A glutamate in a loop, with an aspartate right beside it, is the most distinctive residue of this site. It belongs to a CHRD domain-containing protein from the bacterium Fulvivirga, and the binder facing it is a nanobody. The structures and binding effects described here are all computed predictions; none has been measured. Residues are numbered sequentially along each chain as shown, not by an antibody scheme.

Target sequence: MKKLLLIVSLIWITSCNEEEEVSDYTGNQVTYDLIQSSDFPIQGTATFRERRDSNIELLIELTGTEGEIEHPAHLHYGDVSTSDAEVAKLLLPVRGTSGKSVTIFNRLNDETLITYNDMLTFDGHIKVHLDGGANKSTILASGNIGSAYTKNPSTGRKDVSDCKME

Starting binder sequence: EVQLVESGGGVVQPGGSLRLSCAASGSTSSIAAMAWYRQAPGKQRELVALINFNGNTRSADSVKGRFTISRVNAKDTVYLQMNSLRPEDTALYYCYMKVAGWDSDEKYWGQGTLVTVSS

Predicted complex (target, then binder):
């Protein structure tokens, strides 16, 4: 009896809305389209949110994914049409069952420190791949972000013709 | 497999200079960053200086203006020039290298080289 009451009291004290009164986010965010880039009918968005702890939260949301597969996701430097673009950041894979990936970061793969404001002018693009094995050249969805988006807001399916057949 | 070999540590008087060297064996084409970390007795390992594949650098505030990291691409070698050394710079200095891969990064640490600053 006493142990159960103590557990309930501790739960109520710790959940006294302290965390709900202060958001983890500043309210700043930006969303970019991820355009269907293969014969698979998969497309969606990439949303960057600024966190109060100075981290960036990148949410990828795709429709049309399915199954127990993880789709590799990368942030690359440069325009989405750039051949052999260097990887700027390895993102968490998009889960087939949810169509979602959330990556929280404050630095690129090369250890460059990066903020939400830096992402607004970042010259780069996002690619989501079918898988990491034999089909890694098949791009499910892709799109420019930051300054690459401002210069070339990629739309349509022009990148689909560059995918290799397996 | 990549191995990191540090050299250049030793005993030096306050105000003196040392140059640390770190050479990578089994080099790769995908080095994302190289760095020096240090750990003093009873303290956590901390970043001293870092250089990325583009040659951009950053340093801990405690060493800015005194320590300079540099890299020679042809040798896969990173240096730490340490000037105006202070007793609080006494630590085991570790070389660090990050290699970018398709699915994951690989991180490598050297064995460490001891720097002692005392009169």

The glutamate is the target's Glu111. In the starting model, the binder's Ala33 (first binding loop, CDR1) and Leu50 (CDR2) pack against it, Lys98 (CDR3) forms a salt bridge with it, and the side chain of Arg58 (CDR2) hydrogen-bonds to its backbone. Next door, the target's Asp110 meets the binder's Ala32, Asn52 and Phe53. Farther along, the binder's Trp102 packs on the target's His74, His129 and Lys136. This binder is the first incumbent, the design each mutant is compared with until a better one replaces it.

## Mutant 1: position 32

True or false: with glutamine in place of Ala32, the binder no longer binds the target as well as the incumbent.

True; it is predicted to bind far less well. Ala32 sits in CDR1 and packs on the target's Asp110. With glutamine there, the model finds no placement it can trust, so the new contacts cannot be read. The old contact alone does not explain so large a drop. The incumbent stays.

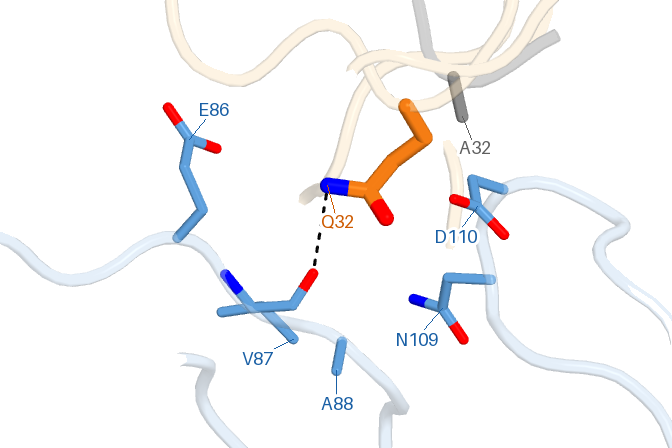
Glutamine in place of Ala32 (old side chain gray, new one orange), with the target's Glu86, Val87, Ala88, Asn109 and Asp110 in blue. Dashes in these pictures mark polar contacts in a single prediction; a bond that most other predictions lack is treated as absent in the text.

## Mutant 2: positions 33 and 53

Describe the predicted binding consequence of valine in place of Ala33 together with tyrosine in place of Phe53.

Decline, and a large one. Ala33 packs on the target's Glu111, and Phe53, in CDR2, packs on Asp110. The mutant's predicted pose is too uncertain to show what replaces those contacts. Valine is bulkier than alanine and may crowd the glutamate, but the substitutions come as a pair and the blame cannot be divided. The incumbent is unchanged.

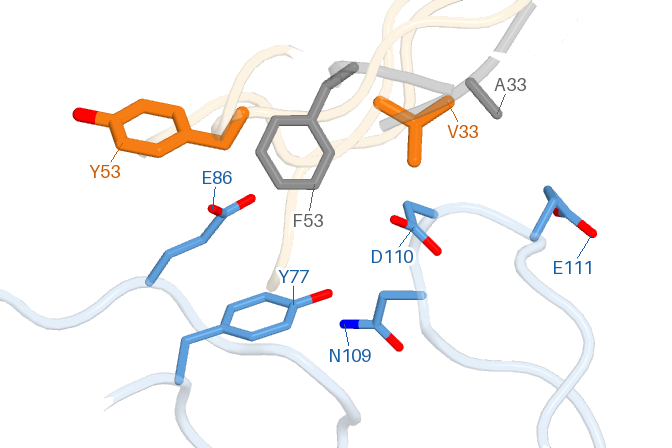
Valine in place of Ala33 and tyrosine in place of Phe53, with the target's Tyr77, Glu86, Asn109, Asp110 and Glu111.

## Mutant 3: positions 98 and 103

Could threonine in place of Lys98, combined with leucine in place of Asp103, weaken the interaction with the target?

Yes, the prediction is a much weaker interaction. Lys98, in CDR3, makes a salt bridge with the target's Glu111 and hydrogen-bonds to the backbone of Asn109; Asp103 only grazes Leu90. The model gives no dependable view of the mutant's contacts. Threonine carries no charge to pair with Glu111, which probably hurts, though the leucine may contribute too. The incumbent holds its place.

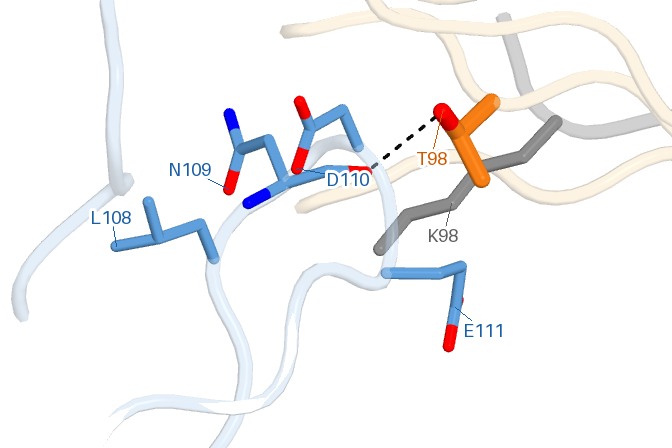
Threonine in place of Lys98, with the target's Leu108, Asn109, Asp110 and Glu111.

## Mutant 4: positions 32 and 98

I was wondering whether you might tell me if asparagine in place of Ala32, with tyrosine in place of Lys98, makes this a weaker binder of the target.

Yes, a far weaker binder, according to the prediction. Ala32 starts out packed on the target's Asp110, and Lys98 is the salt-bridge partner of Glu111. Where the new side chains settle remains unresolved. Tyrosine is large and aromatic but cannot replace lysine's positive charge, a likely part of the loss. The asparagine's share is unknown. Neither substitution is kept.

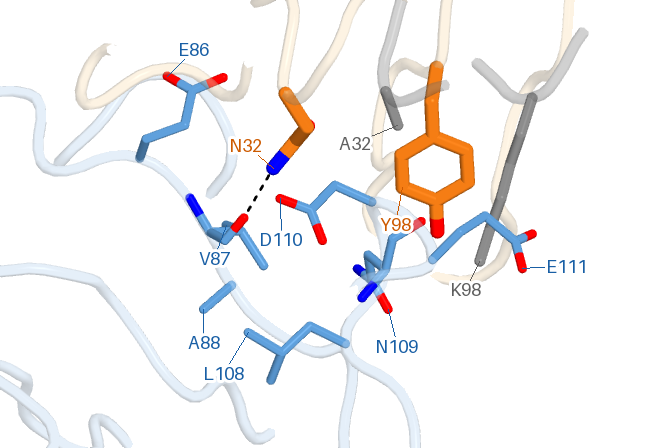
Tyrosine in place of Lys98 and asparagine in place of Ala32, with the target's Glu86, Val87, Ala88, Leu108, Asn109, Asp110 and Glu111.

## Mutant 5: position 54

I would be grateful to learn whether phenylalanine in place of Asn54 is expected to keep, gain or lose binding to the target.

It is expected to lose binding, by a wide margin. Asn54 lies in CDR2 and has no steady contact with the target in the incumbent, so there is no obvious interaction to lose. The mutant's own pose is not reliable enough to supply an answer. The result is best left unexplained, and Asn54 remains.

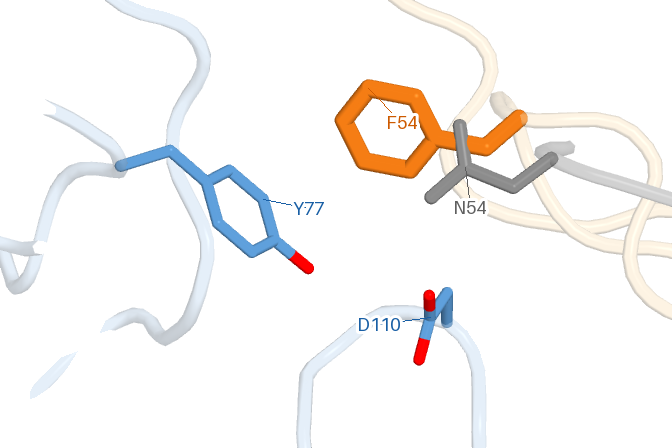
Phenylalanine in place of Asn54, with the target's Tyr77 and Asp110.

## Mutant 6: positions 52 and 98

True or false: with glycine in place of Asn52 and histidine in place of Lys98, the binder falls behind the incumbent in binding the target.

True; the predicted fall is large. Asn52, in CDR2, hydrogen-bonds to the target's Asp110 and Thr112, while Lys98 serves Glu111 and Asn109. The model cannot place the mutant with confidence. Glycine has no side chain with which to make Asn52's hydrogen bonds, so some loss there is plausible, but the histidine changes at the same time. The incumbent carries on.

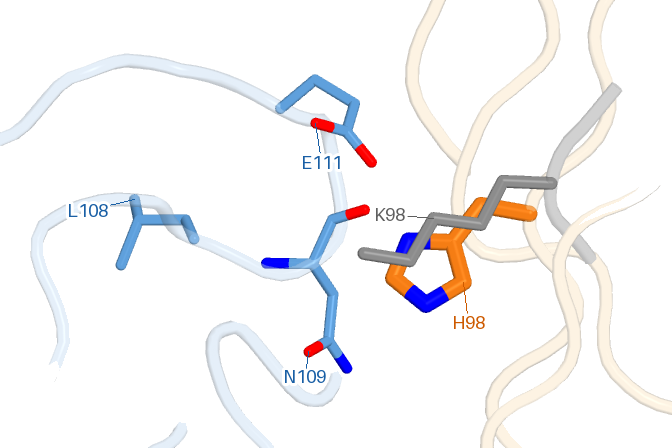
Histidine in place of Lys98, with the target's Leu108, Asn109 and Glu111.

## Mutant 7: position 53

Describe the predicted binding consequence of lysine in place of Phe53.

Improvement. Phe53 packs on the target's Asp110; Lys53 instead forms a salt bridge with Glu86. A positive side chain probably suits this acidic patch better than a neutral aromatic one. The mutant becomes the incumbent, so Lys53 is carried forward.

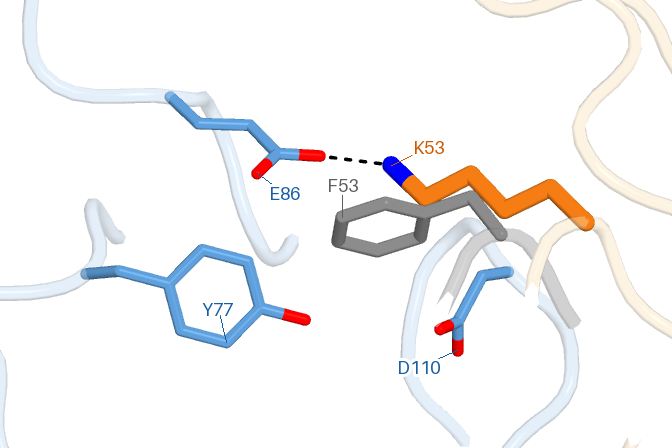
Lysine in place of Phe53, with the target's Tyr77, Glu86 and Asp110.

## Mutant 8: positions 53 and 54

Could phenylalanine in place of Lys53, with glutamine in place of Asn54, weaken the interaction with the target?

Yes, it is predicted to weaken it greatly. Lys53's salt bridge with the target's Glu86 disappears, and Phe53 merely brushes Tyr77. Gln54 touches Asp110 as lightly as Asn54 did. Elsewhere, the binder's Asp105 gains a hydrogen bond to Asn109, evidently not enough to compensate. Losing the charge pair likely matters, but the glutamine cannot be cleared of blame. Lys53 and Asn54 stay.

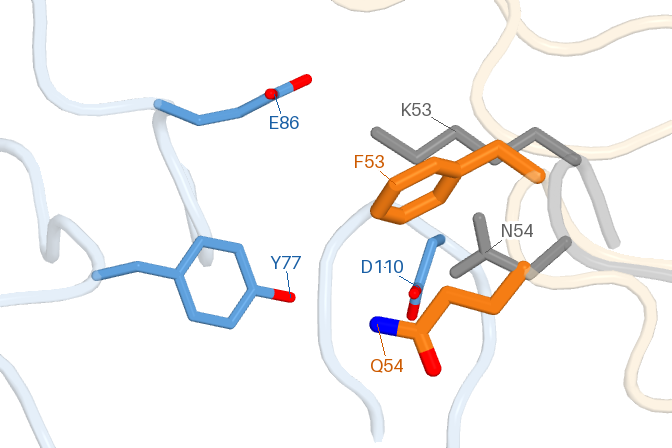
Phenylalanine in place of Lys53 and glutamine in place of Asn54, with the target's Tyr77, Glu86 and Asp110.

## Mutant 9: positions 50 and 101

I was wondering whether you might tell me if phenylalanine in place of Leu50, along with lysine in place of Gly101, makes this a weaker binder of the target.

Yes, much weaker by prediction. Leu50, in CDR2, packs on the target's Glu111; Gly101, in CDR3, lies at the edge of contact with Leu90. No trustworthy arrangement emerges for the mutant. Phenylalanine is larger than leucine and may fit poorly against Glu111, although the new lysine could equally be responsible. The incumbent remains.

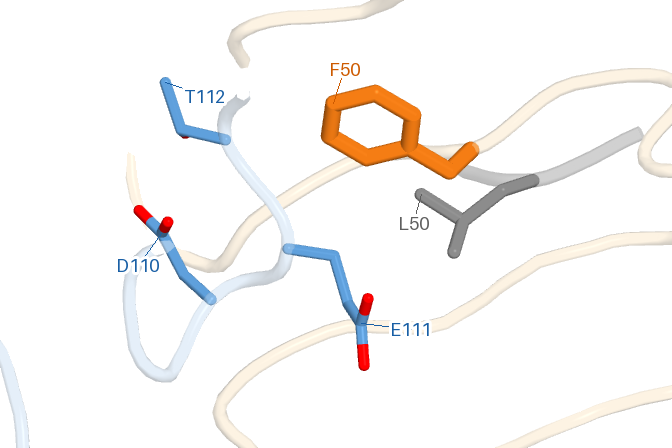
Phenylalanine in place of Leu50, with the target's Asp110, Glu111 and Thr112.

## Mutant 10: position 50

I would be grateful to learn whether glutamate in place of Leu50 is expected to keep, gain or lose binding to the target.

It is expected to lose a great deal of binding. Leu50 packs on the target's Glu111, and this substitution introduces a second negative charge at that spot. Repulsion between like charges is a reasonable inference, although the mutant's actual contacts are too uncertain to confirm it. Leu50 stays.

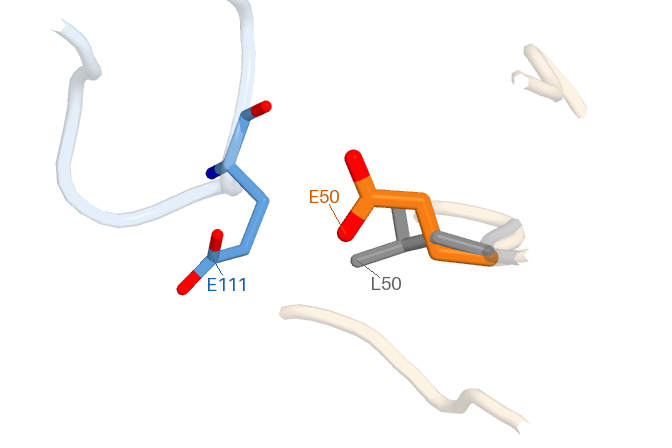
Glutamate in place of Leu50, laid onto the earlier design's pose, with the target's Glu111.

## Mutant 11: positions 53 and 105

True or false: with tyrosine in place of Lys53 and asparagine in place of Asp105, the binder no longer binds the target as well as the incumbent.

False; it is predicted to bind about equally well. Tyr53 has no steady contact, so the salt bridge to the target's Glu86 is gone. In CDR3, Asn105 hydrogen-bonds to Asn109, which Asp105 had only skimmed. The gain may offset the loss, but the pair cannot be separated. With no advantage shown, neither substitution is adopted.

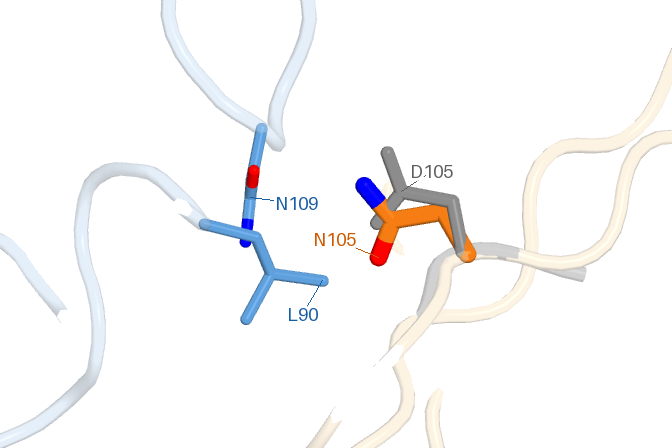
Asparagine in place of Asp105, with the target's Leu90 and Asn109.

## Mutant 12: position 105

Describe the predicted binding consequence of glutamate in place of Asp105.

Improvement. Asp105 lightly touches the target's Leu90 and Asn109; Glu105 touches both just as lightly and also reaches Lys89. The binder's Ala100 now packs on Asn109 as well. Glutamate keeps the negative charge on a longer side chain, which may favor the approach to Lys89. The mutant becomes the incumbent, carrying Lys53 and Glu105.

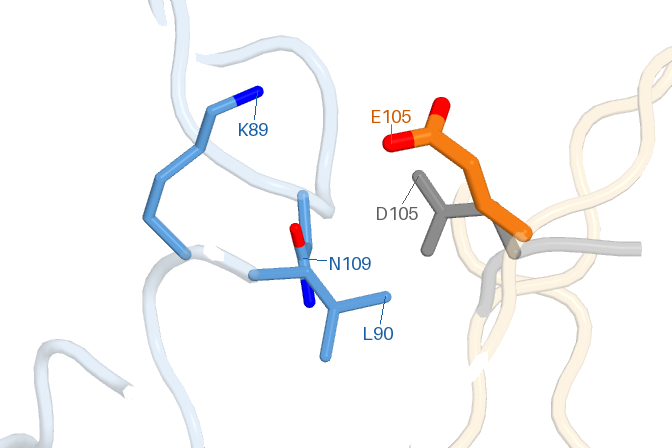
Glutamate in place of Asp105, with the target's Lys89, Leu90 and Asn109.

## Mutant 13: position 58

Could tryptophan in place of Arg58 weaken the interaction with the target?

Yes, the predicted weakening is large. Arg58, in CDR2, hydrogen-bonds to the backbone of the target's Glu111 and packs on Leu113, despite sitting near the like-charged Arg107. Trp58 holds no steady contact. Tyr96 of the binder now packs on Glu111, but Lys98 comes close to the target's Lys89, another positive charge. The loss of Arg58's contacts probably outweighs the relief from Arg107. Arg58 stays.

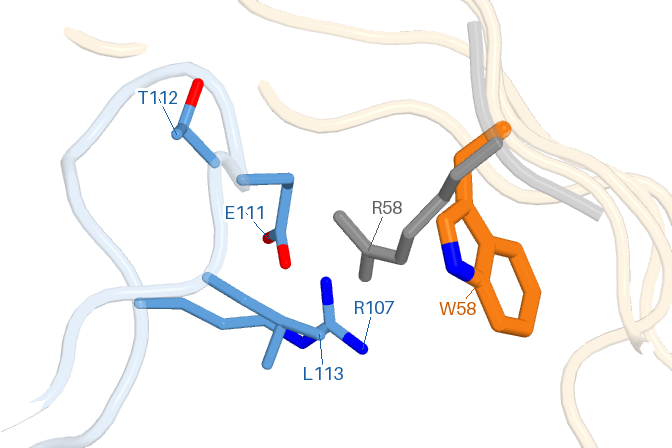
Tryptophan in place of Arg58, with the target's Arg107, Glu111, Thr112 and Leu113.

## Mutant 14: position 50

I was wondering whether you might tell me if tyrosine in place of Leu50 makes this a weaker binder of the target.

Yes, a far weaker one in the prediction. Leu50 packs on the target's Glu111, and how tyrosine would sit there is left unsettled by the model. Tyrosine is bulkier than leucine, so a poor fit is a fair guess. The incumbent keeps its leucine.

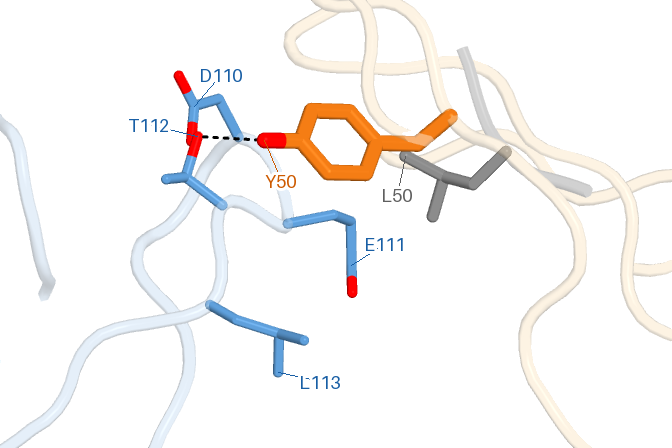
Tyrosine in place of Leu50, with the target's Asp110, Glu111, Thr112 and Leu113.

## Mutant 15: position 105

I would be grateful to learn whether glycine in place of Glu105 is expected to keep, gain or lose binding to the target.

It is expected to lose binding heavily. Glu105 reaches the target's Lys89, Leu90 and Asn109, if only lightly; Gly105 skims Leu90 alone. The binder's Ala100 also stops packing on Asn109, while Ala32 packs on Asp110 again. Removing the whole charged side chain likely costs more than that contact returns. Glu105 is retained.

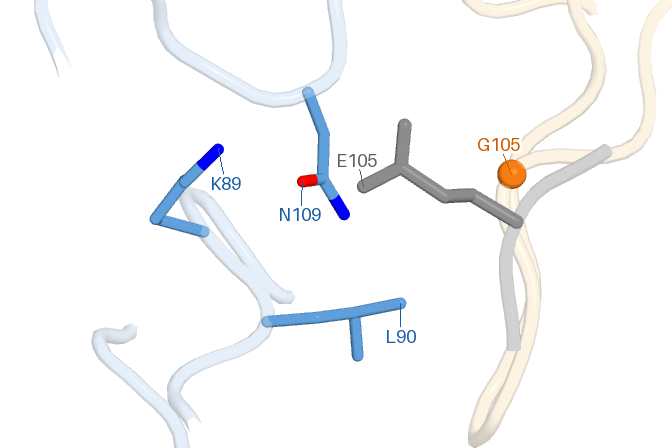
Glycine in place of Glu105, with the target's Lys89, Leu90 and Asn109.

## Mutant 16: positions 32 and 100

True or false: with glutamine in place of Ala32 and leucine in place of Ala100, the binder no longer binds the target as well as the incumbent.

False; it is predicted to bind better. Ala32 had only grazed the target's Asn109 and Asp110; Gln32 packs on both and hydrogen-bonds to the backbone of Asp110. In CDR3, Ala100 packs on Asn109, whereas Leu100 packs on Val87 and Leu90 too. Asn52 gains a hydrogen bond to Thr112, and Asp103 packs on Pro72 and hydrogen-bonds to His74. In exchange, Tyr96 loses its hydrogen bond to Glu111, and Lys98 its packing on Asn109.

The larger nonpolar leucine plausibly suits Val87 and Leu90, but the gain belongs to the pair. Glutamine alone fared badly in the starting binder, which also had a different residue at positions 53 and 105. Both substitutions join the incumbent.

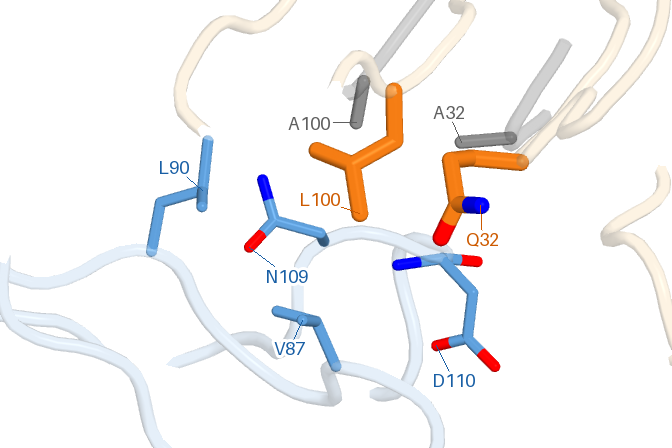
Leucine in place of Ala100 and glutamine in place of Ala32, with the target's Val87, Leu90, Asn109 and Asp110.

## Mutant 17: position 100

Describe the predicted binding consequence of methionine in place of Leu100.

None, or close to it. Leu100 packs on the target's Val87, Leu90 and Asn109; Met100 keeps the last two but not Val87. Glu105 also loses its hydrogen bond to Asn109. Both side chains are nonpolar and similar in size, which may be why the prediction hardly moves. Leu100 stays.

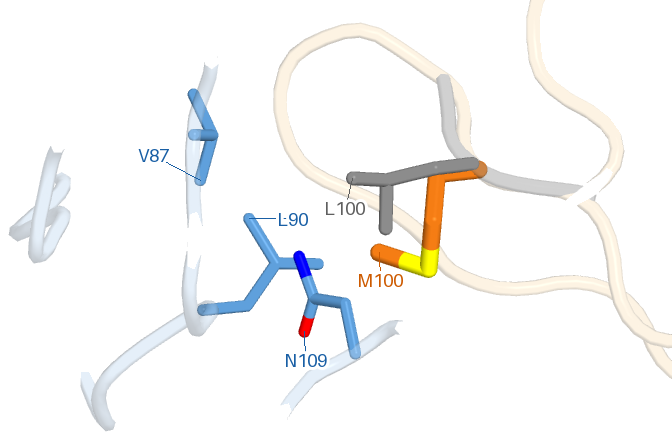
Methionine in place of Leu100, with the target's Val87, Leu90 and Asn109.

## Mutant 18: position 32

Could aspartate in place of Gln32 weaken the interaction with the target?

Yes, it is predicted to weaken it, though less drastically than many earlier substitutions. Asp32 still packs on the target's Asn109 and Asp110 but loses the hydrogen bond to Asp110's backbone. Trp102 gains packing on Met165. A negative charge beside Asp110 is probably unwelcome. Gln32 stays.

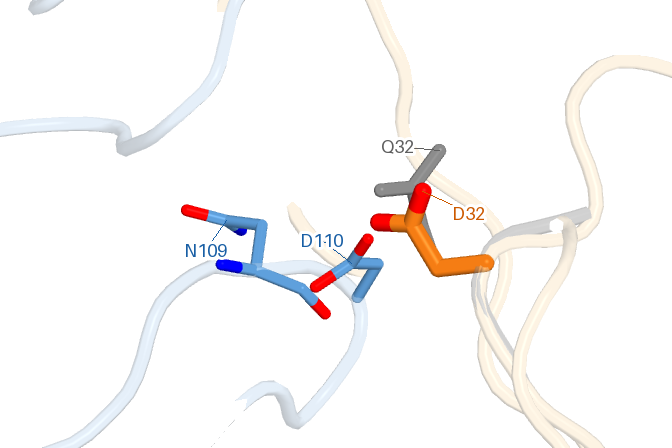
Aspartate in place of Gln32, with the target's Asn109 and Asp110.

## What this target wants from a binder

The best design overall is the mutant 16 binder, with Gln32, Lys53, Leu100 and Glu105. It is predicted to bind far better than the starting binder.

Final binder sequence: EVQLVESGGGVVQPGGSLRLSCAASGSTSSIQAMAWYRQAPGKQRELVALINKNGNTRSADSVKGRFTISRVNAKDTVYLQMNSLRPEDTALYYCYMKVLGWDSEEKYWGQGTLVTVSS

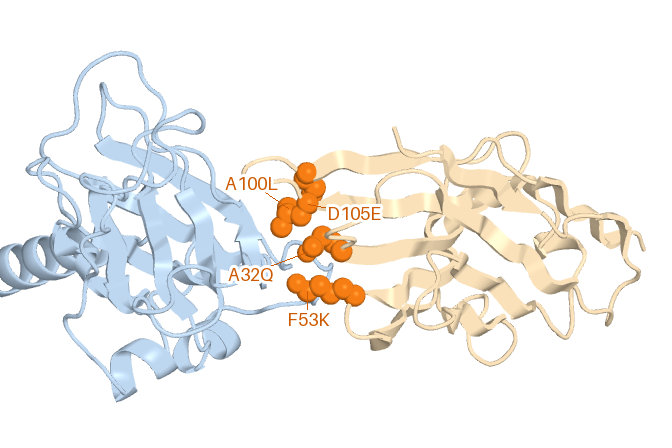
The whole final complex, target pale blue and binder pale orange, with the side chains that differ from the start as orange spheres.

The predictions favor a binder that answers the acidic patch with positive charge. Lys98 pairs with the target's Glu111, and every mutant lacking it does far worse, though always alongside a second substitution. Arg58 also serves Glu111, and tryptophan is a poor replacement. Lysine at position 53 pairs with Glu86 and beats phenylalanine when changed alone; tyrosine there comes out level, but only together with Asn105.

Position 50 calls for leucine against Glu111: glutamate and tyrosine each fail alone, and phenylalanine fails in company. Position 105 favors a long, negative side chain near Lys89 and Asn109, and glycine is to be avoided. Position 100 accepts a medium-sized nonpolar side chain, leucine or methionine, near Leu90.

Position 32 depends on its surroundings. Glutamine is predicted to work with Leu100 in the improved binder but not alone in the starting one, and aspartate beside Asp110 is worse. Asn54 is best left alone, for reasons the contacts do not reveal. Keeping Ala33 and Asn52 is the cautious choice, since each was changed only as part of a losing pair. Trp102, never substituted, packs on His74, His129 and Lys136 in the final model and deserves the same caution.